A minibinder against a bacterial DUF1963 protein

The starting design was a 66-residue minibinder that sat with all three of its helices against the target, a bacterial DUF1963 domain-containing protein, at a site made largely of loops.

Target sequence: MGLKYKCKECGTSIGFEGLCWQCRAKQHRKEVNNWSVEEIEEKKNQIINSIKSLGDEKFYSTDEFDLFGDLMTRGIDCKEIAKAACEYELYYPSALYYKADEKVRDILIERIMATESSDDASCILGCLAMIEDEKSKNTLHELKINPKPWRRNLYVDTNVYAEEGGWTFNEENEYIKLNYDRCFSFEPGDKKDENGTFIARKRGEKCKHCGCELVDILVIDGRDKRFDFLGMDGIITASCCPNCIFLSEGQSNKFTLDGKSEILEYEGIEENYYTEEMLEDMVSNKLVLSEIERPLFYGAFNCDVNTIGGFASWVQDWEYRECPECGKKMRYLAQIHWDTIEDFAEGTLYIEICTDCKVITMFHQQT

Starting design: MDIKKLIIQFKINFKSFLKNRKTKQLLFKLKNAESESEKEKAIELLKAQFEEVKKRFKKFLKRIFG

A model of the two together, with the target as the first chain:
């Protein structure tokens, strides 16, 4: 491989002179955090002007798409951007519409009721899901009960699109939240708290399929007052084979509040691609739980930041699993980007919880 | 990188490509197409979606190698 240079900040091997992408991302976050109120208003106007002049260009291909993400990581009110997006019929990313005004919401409702395009309809469903107000919820419910002709061109029912906003309604048509309204992050630090909340430790046993050492990839101390919103008075443990998870449909474990876990049956592979060094690097990571609570989209727009709660940075798309014990929708708990704990990894591990059954399900997405 | 690692990476990438909602939606359209014209359009859109995935992988390599 052509890794002839060392990152000037952290020393990791890279293919060019300068900083590795993680150190560049950290530097960028410092810059974003230092923006003044005046600078933030200028950047809002820049995004609005980009939307107005977009033409046939895709917004996700512009620099202003990234700038929008930066504002969302600060928890900035973007209602004026939503207004511009609505005026210019820009529906992606759906986060543009997070908590948009009643006027924007009403326009979107008029459009979804009138459209014959399933492509437009599916995008607008996601935008209404991000608004998540009473009228938007009622609209998604009504479209399930009285479907439009475009429904036949969608691979899932219209109410499933609510999941893009972190919620759904169940078979009894009751509102269910699928994420948490609190967000915490890991950050670089010298010493992780192995008696508290941390990423990765060895289990001392090997995968029966490939022989890779099994890991507790995430341990959360639910007794920490910051995690009162989880409703778990004890230890939450997510456990997996880090080798097999990449090709399996997913892995699940039961946990007990004393910190023990039992990995459930999973599909595996015979070949182990993890060296002892890779596992040692994984468990020796320099990530600690931050003291700072984060805005809900902090993890959604920082693809190098591991988070508990909030919105995920879905590499492919939002994905909510059903509990293997009870069949109910699981709730998004955390994300761990593999390249924060091992070299040359791509993609993200998503961790979901069923609190009633004390079950964790984990699965991988990558480009 | 040896050939075995390349094959495994391809399998992981392909598996994830099939999880993308736009991919799923296009596969649904292809499965339910009622004419050759609808099939051809769905196939063209699937090809475009696959090219988008290749662009994202190229960006990942650029982050590593410059």
């Amino acid at each position: 491989m052509g890794l002839k240079y060392k990152c000037k900040e952290c020393g990791t091997s890279i293919g060019f002179e300068g900083l590795c992408w993680q150190c560049r991302a950290k530097q960028h976050r410092k810059e974003v955090n230092n923006w003044s109120v005046e600078e933030i208003e200028e950047k809002k106007n820049q995004i609005i002007n980009s939307i107005k002049s977009l033409g046939d260009e895709k917004f996700y291909s512009t620099d202003e798409f990234d700038l929008f993400g930066d504002l969302m990581t600060r928890g900035i009110d973007c209602k004026e951007i939503a207004k511009a997006a609505c005026e210019y019929e820009l529906y992606y990313p759906s986060a543009l519409y997070y908590k948009a005004d009643e006027k924007v919401r009403d326009i979107l409702i008029e459009r979804i009721m009138a459209t014959e395009s399933s492509d437009d309809a599916s995008c607008i469903l996601g935008c209404l899901a991000m608004i998540e107000d009473e009228k938007s919820k009622n609209t998604l419910h009504e479209l399930k009960i009285n479907p439009k002709p475009w429904r036949r061109n969608l691979y899932v029912d219209t109410n499933v699109y609510a999941e893009e906003g972190g919620w759904t309604f169940n078979e009894e048509n009751e509102y269910i939240k699928l994420n948490y309204d609190r967000c915490f992050s890991f950050e670089p630090g010298d010493k992780k708290d192995e008696n508290g909340t941390f990423i990765a430790r060895k289990r001392g046993e090997k995968c029966k399929h490939c022989g890779c050492e099994l890991v507790d990839i995430l341990v959360i101390d639910g007794r920490d007052k910051r995690f009162d919103f989880l409703g778990m008075d004890g230890i939450i443990t997510a456990s997996c084979c880090p080798n097999c998870i990449f090709l399996s449909e997913g892995q699940s474990n039961k946990f007990t509040l004393d910190g023990k876990s039992e990995i459930l049956e999973y599909e595996g592979i015979e070949e182990n691609y993890y060296t002892e060094e890779m596992l040692e690097d994984m468990v020796s990571n320099k990530l600690v739980l931050s003291e700072i609570e984060r805005p809900l989209f902090y993890g959604a727009f920082n693809c190098d930041v591991n988070t508990i709660g909030g919105f995920a940075s879905w590499v492919q798309d939002w994905e909510y699993r059903e509990c293997p014990e009870c069949g109910k929708k699981m709730r998004y708990l955390a994300q761990i980007h593999w390249d924060t704990i091992e070299d040359f990894a791509e993609g993200t591990l998503y961790i979901e919880i069923c609190t009633d059954c004390k079950v964790i399900t984990m699965f991988h997405q990558q480009t | 990188m040896d050939i075995k690692k390349l094959i495994i990476q391809f399998k992981i990438n392909f598996k994830s490509f099939l999880k993308n909602r736009k991919t799923k939606q296009l596969l649904f359209k292809l499965k339910n197409a009622e004419s050759e014209s609808e099939k051809e359009k769905a196939i063209e859109l699937l090809k475009a979606q696959f090219e988008e995935v290749k662009k994202r992988f190229k960006k990942f390599l650029k982050r590593i190698f410059g």

Helix 1 ran from the target's Tyr273, past Phe246, to Gln366 near its C-terminus. Helix 2 lay against target residues Asn153 to Tyr155, and helix 3 reached from the target's Thr367 to its Leu3 and Trp21. All structures, and all verdicts on whether a mutation helped or hurt binding, were computed rather than measured. Each design was made from the best one so far, called the parent, and mutations always refer to the binder.

1. The first design was Lys19Arg + Phe65Leu. Lys19 had formed a salt bridge with target Glu319 and a hydrogen bond to the backbone of target His364, while Phe65 had rested on target Leu3. Predicted binding was about the same, and the parent stayed. Arg19 paired with target Glu249 instead, and Leu65 found no lasting partner. Trading one salt bridge for another may have cost little.

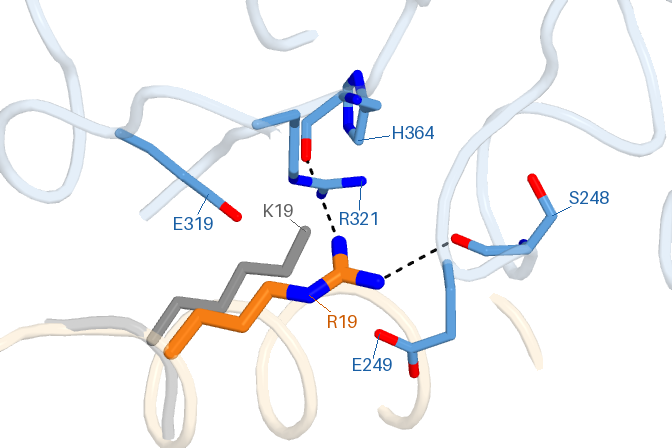
Lys19Arg near target Glu249, Glu319 and His364, with the old side chain in gray, the new one in orange and target residues in blue. In every panel, a dashed line is a polar contact in that particular model; the text goes by what most predictions agree on, which may be fewer bonds.

2. Val53Asn replaced a helix 3 side chain that had leaned on the target's last residue, Thr367. The design ranked better and became the parent. Asn53 kept that contact and added hydrogen bonds to target Gln316 and the Thr367 backbone. An amide probably suited this polar spot because it could satisfy groups that valine could only cover.

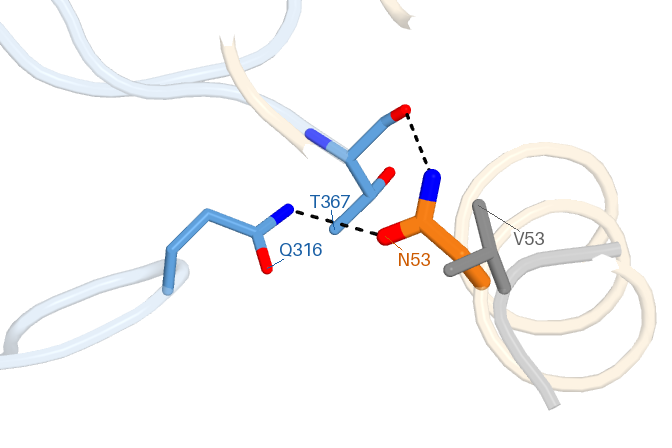
Val53Asn with target Gln316 and Thr367.

3. Lys4Arg changed a helix 1 residue that had lain against target Tyr273. Affinity was expected to be essentially unchanged, so the mutation was not kept. Arg4 met the same ring, suggesting that either long, positive side chain could serve.

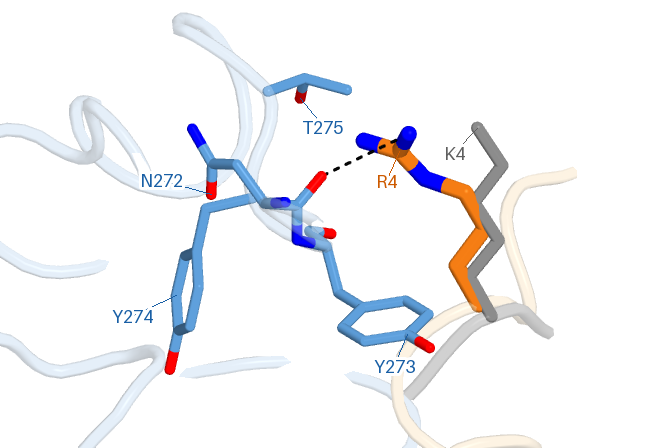
Lys4Arg beside target residues Asn272 to Thr275.

4. Next came Arg21Tyr + Glu34Leu. Arg21 had nestled against target Tyr155 and Asp317, with its backbone hydrogen-bonded to Asp317, whereas Glu34 had made no persistent contact. The design ranked far worse and was dropped. It could not be placed reliably on the target, so there were no new contacts to read. Losing the well-connected arginine was the likelier cause, although the mutations were not tested separately.

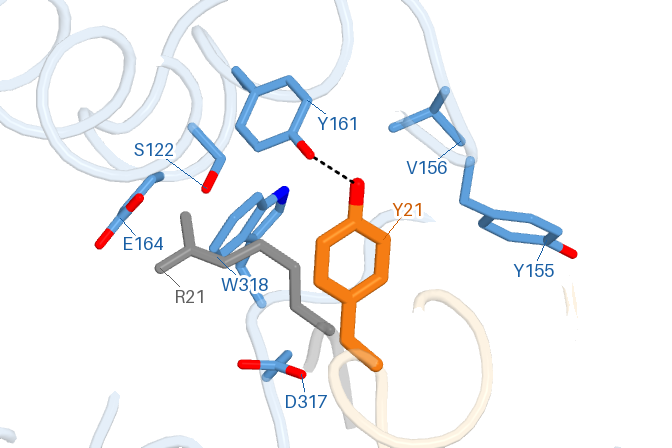
Arg21Tyr with target Tyr155, Tyr161, Asp317 and Trp318.

5. Ile8Trp + Phe28Glu altered two helices at once. Ile8 had touched target Tyr273, and Phe28 had covered target Asn153, Leu154 and Tyr155. Predicted binding was weaker, and the parent remained. Trp8 reached target Phe246, Tyr273, Tyr274 and Met278, but Glu28 held nothing, and binder Lys5 lost its contacts with Phe246 and Tyr274. The missing aromatic cover, crowding by tryptophan, or both could have been responsible.

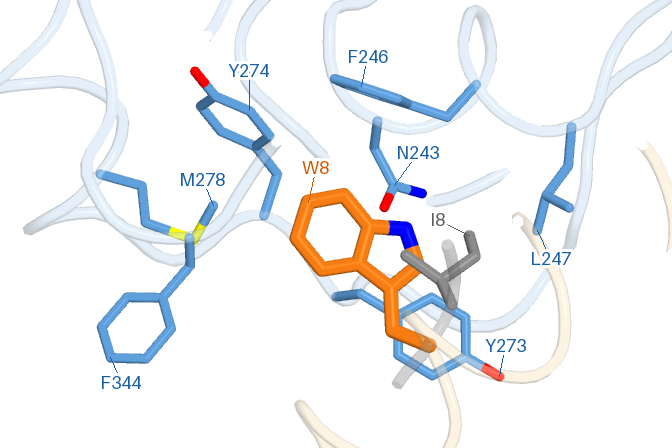
Ile8Trp among target Phe246, Tyr273, Tyr274 and Met278.

6. Arg63Ala + Gly66Asp changed the binder's C-terminal end, where Arg63 had rested on target Trp21 and Gly66 had grazed target Phe16. The design ranked level with the parent and was not adopted. Ala63 lost the tryptophan contact, and Asp66 only brushed target Met1. The arginine therefore seemed dispensable, though new contacts along helix 1 may have offset its loss.

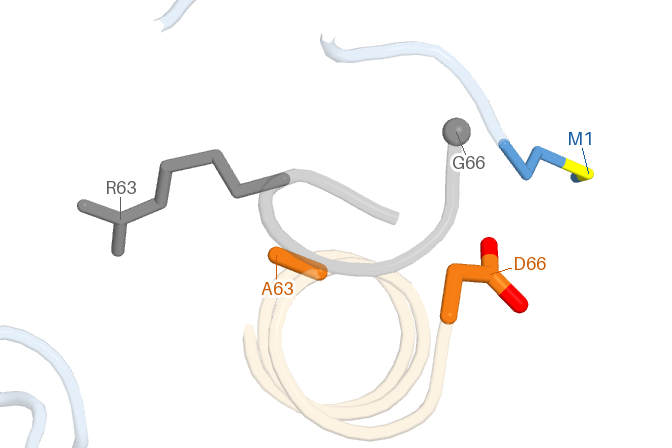
Arg63Ala + Gly66Asp with target Met1, the old binder overlaid on the new pose.

7. In Ile8Leu + Ser37Lys, the old isoleucine had contacted target Tyr273, while the serine had no regular partner on the target. The pair was expected to enhance affinity, and this design became the parent. Leu8 kept Tyr273 and also reached target Ile269, and Lys37 stayed out of the interface. A better hydrophobic fit for leucine was a plausible reason, but a contribution from Lys37 could not be excluded.

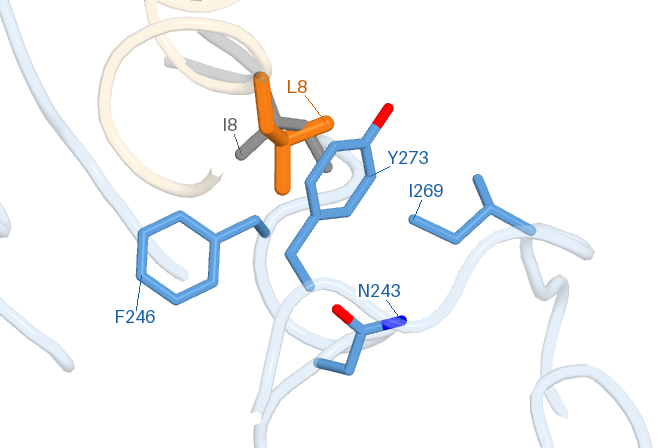
Ile8Leu with target Phe246, Ile269 and Tyr273.

8. Lys4Glu reversed the charge of the residue lying on target Tyr273. This was expected to be a weaker binder and was set aside. Glu4 sat close to target Glu271, and the two negative charges probably repelled each other, which fitted the earlier tolerance of arginine. Elsewhere, binder Leu8 lost target Ile269, and binder Asn53 lost its hydrogen bond to target Gln316.

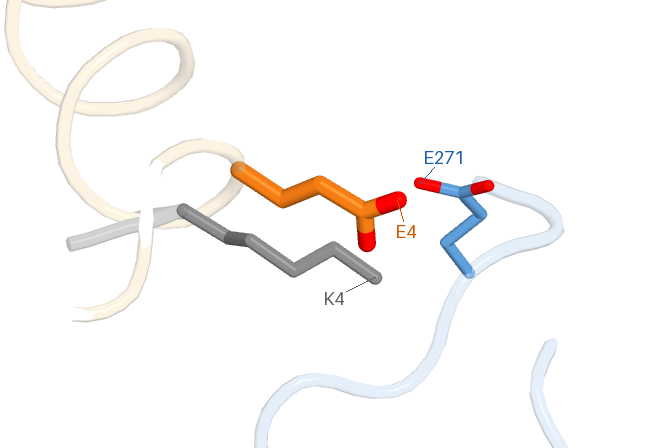
Lys4Glu and target Glu271, with the old binder superimposed on the new pose.

9. Gln25Leu replaced a helix 2 glutamine that had hydrogen-bonded to the backbone of target Asn153 and Tyr155 while lying against Leu154 and Tyr155. Predicted binding was far weaker, and the parent stood. No trustworthy bound arrangement emerged. Leucine is similar in size, but its side chain cannot form hydrogen bonds, so the amide had probably been anchoring this helix.

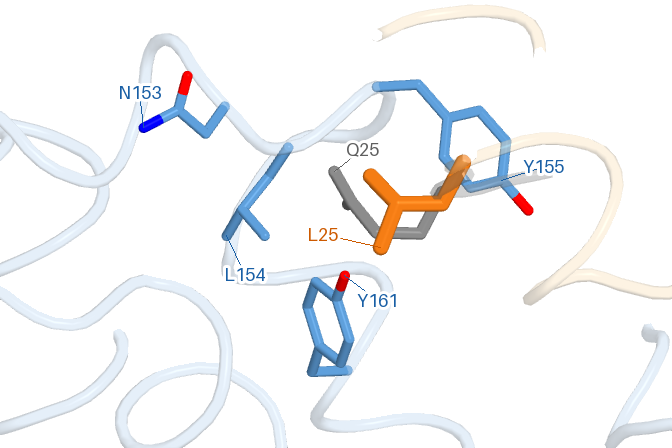
Gln25Leu with target Asn153, Leu154, Tyr155 and Tyr161.

10. Lys4Glu + Lys24Gln replaced lysines that had touched target Tyr273 and Tyr155, respectively. The design ranked worse and was discarded. Gln24 stayed on Tyr155, but Glu4 only skimmed Tyr273, and binder Leu8 again lost target Ile269. Since Lys4Glu had already ranked worse alone, it could have accounted for this result.

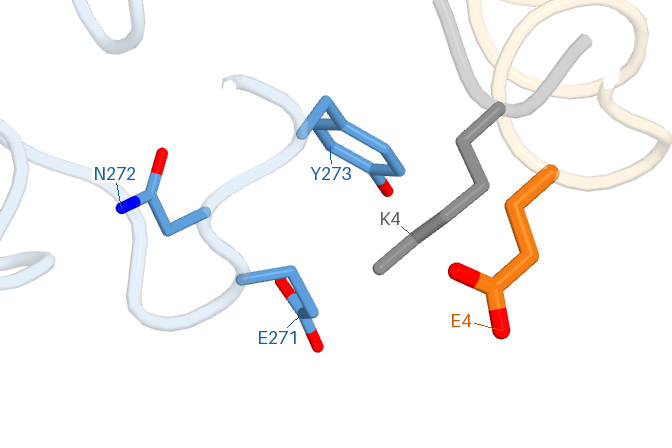
Lys4Glu near target Glu271, Asn272 and Tyr273.

11. Gln9Phe changed a residue tucked among target Phe246, Ala345, Glu346 and Gln366, where its side chain had hydrogen-bonded to Gln366 and the Glu346 backbone. The mutation was expected to reduce affinity greatly and was rejected. Phe9 touched the same neighbors and kept the main-chain bond to Gln366, but the side-chain hydrogen bonds were gone. Filling the space apparently could not make up for leaving polar groups unpaired.

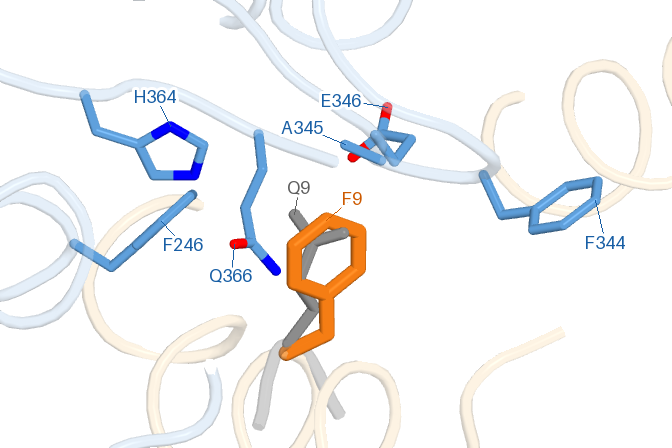
Gln9Phe among target Phe246, Ala345, Glu346 and Gln366.

12. Lys24Gln was then made alone, at the lysine that had leaned on target Tyr155. Predicted binding was stronger, and the design became the parent. Gln24 touched the same tyrosine, so the contacts did not explain the gain. In design 10, this benefit had evidently been hidden by Lys4Glu, a reminder that a losing pair can contain a useful mutation.

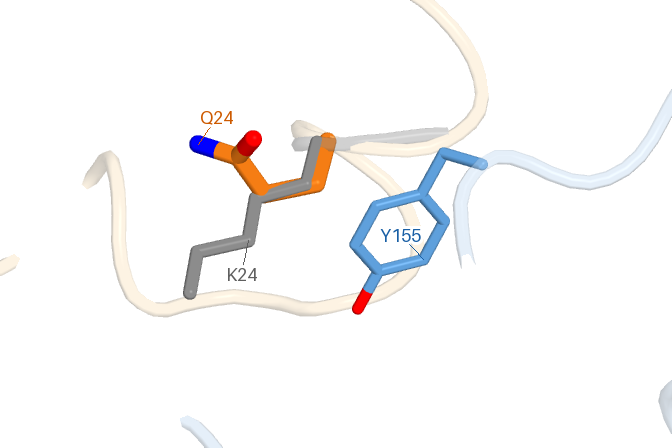
Lys24Gln beside target Tyr155.

13. Lys11Arg altered a helix 1 position that had no consistent contact with the target. It ranked about the same, leaving the parent in place. Arg11 just reached target Leu247 and Glu249, probably too lightly to matter.

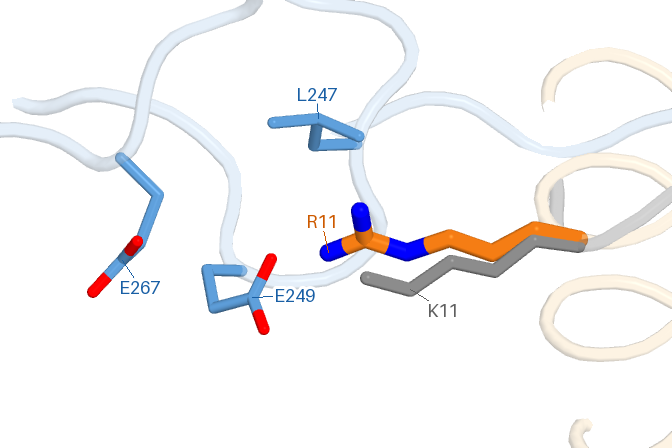
Lys11Arg with target Leu247, Glu249 and Glu267.

14. Ser16Asn enlarged a residue that had sat against target Gln366 and hydrogen-bonded to its backbone. Predicted binding hardly moved, and the serine was retained. Asn16 preserved both interactions and also touched target Gln365. Either small polar side chain seemed able to supply the hydrogen bond.

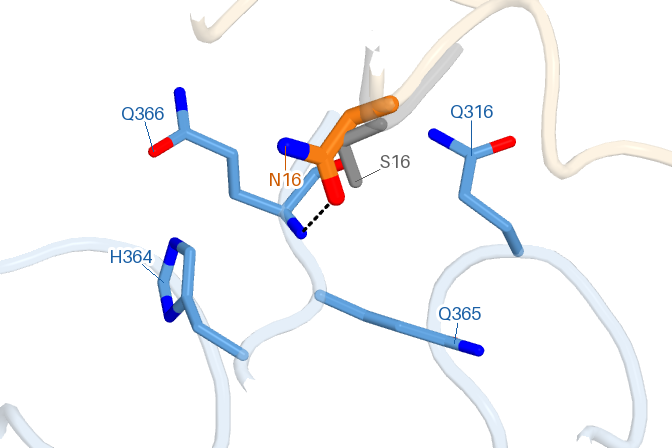
Ser16Asn with target Gln316, His364, Gln365 and Gln366.

15. Gln25Met returned to the glutamine that had gripped the backbone of target Asn153 and Tyr155. The design was expected to be a far weaker binder and was not carried forward. Met25 made only glancing contacts around that stretch and formed no hydrogen bonds. With flexible methionine faring as poorly as branched leucine, the missing amide looked like the shared cause.

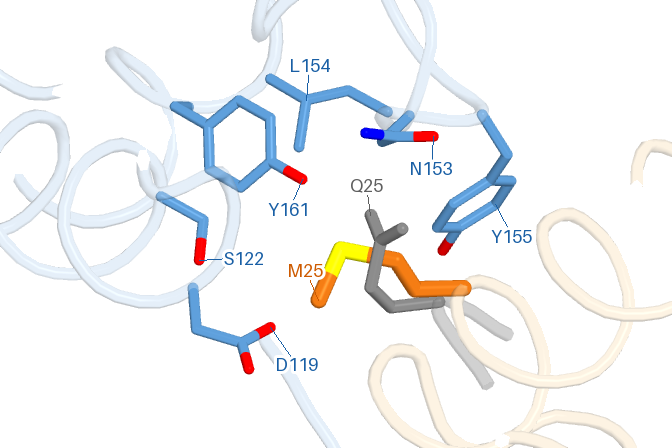
Gln25Met with target Asp119, Asn153, Leu154 and Tyr155.

16. Lys5Trp put a large aromatic ring where lysine had lain along target Tyr273. It ranked worse, so the parent was kept. Trp5 still met Tyr273, but binder Leu8, Ser16 and Lys19 lost packing against target Ile269, Gln366 and Gln316, respectively. The added bulk may have shifted helix 1, outweighing a new salt bridge between binder Lys4 and target Glu271.

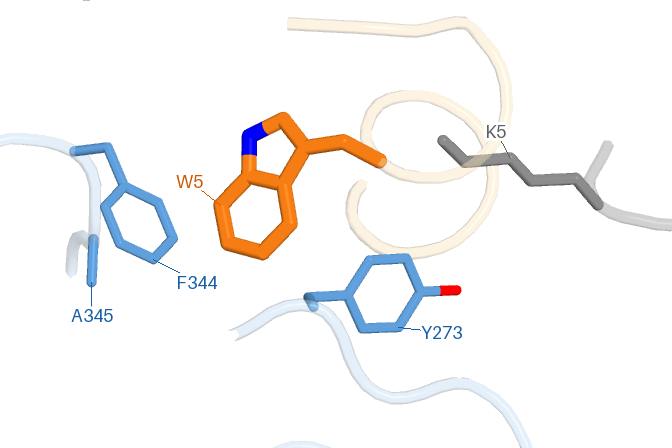
Lys5Trp with target Tyr273, Phe344 and Ala345, the old binder overlaid on the new pose.

17. Phe65Ser shortened the helix 3 residue that had rested on target Leu3. It was expected to reduce affinity and was not kept. Ser65 had no stable partner, and several helix 1 contacts rearranged. Leucine had also lost Leu3 in design 1, alongside Lys19Arg, with no clear penalty. Hydrophobic character here may therefore have mattered more than that particular contact.

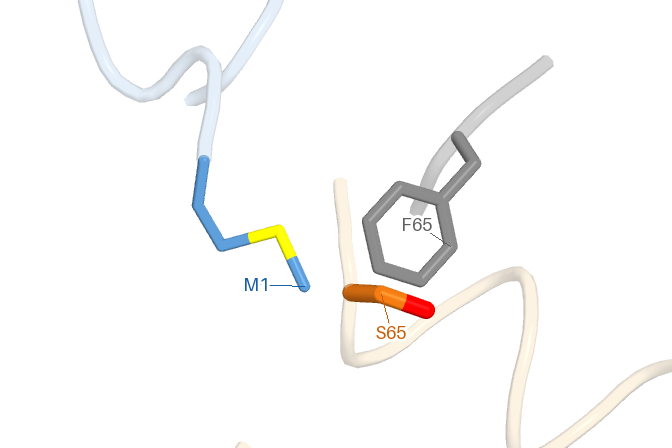
Phe65Ser and target Met1, with the old binder superimposed on the new pose.

The best overall was design 12, which carried Ile8Leu + Lys24Gln + Ser37Lys + Val53Asn. It ranked far better than the starting design, and its interface was predicted with confidence.

Final design: MDIKKLILQFKINFKSFLKNRKTQQLLFKLKNAESEKEKEKAIELLKAQFEENKKRFKKFLKRIFG

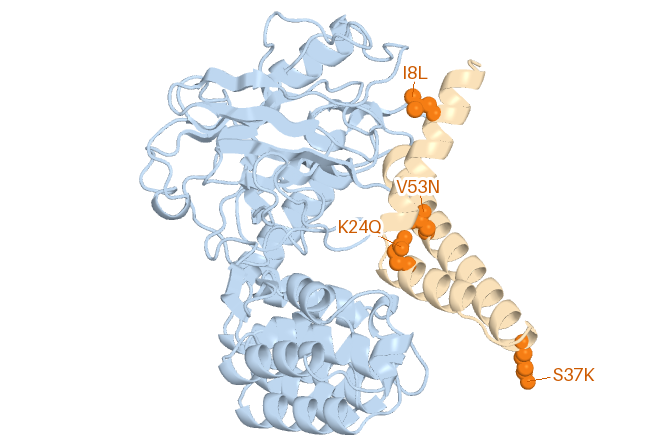
The whole final complex, with the target in pale blue, the binder in pale orange and side chains that differ from the start as orange spheres.

Above all, the predictions favored amide side chains placed to hydrogen-bond with the target's backbone and nearby polar groups. Binder Gln25 served target Asn153 and Tyr155, and binder Asn53 served target Gln316 and Thr367. Glutamine was also strongly preferred to phenylalanine at binder position 9, although its bonds near target Glu346 and Gln366 did not appear in every model, including the final one. At binder position 16, serine and asparagine did about equally well.

Around those polar contacts, the predictions favored a long, positive side chain at binder position 4, near target Glu271 and Tyr273, and glutamine over lysine at position 24, against target Tyr155. On the less certain evidence of paired mutations, they also favored leucine at binder position 8, arginine at 21 and phenylalanine at 28. The changes to avoid in the binder were a negative charge at position 4, tryptophan at 5, a small polar residue in place of the hydrophobic one at 65 and, most of all, hydrophobic replacements for the glutamines at 9 and 25.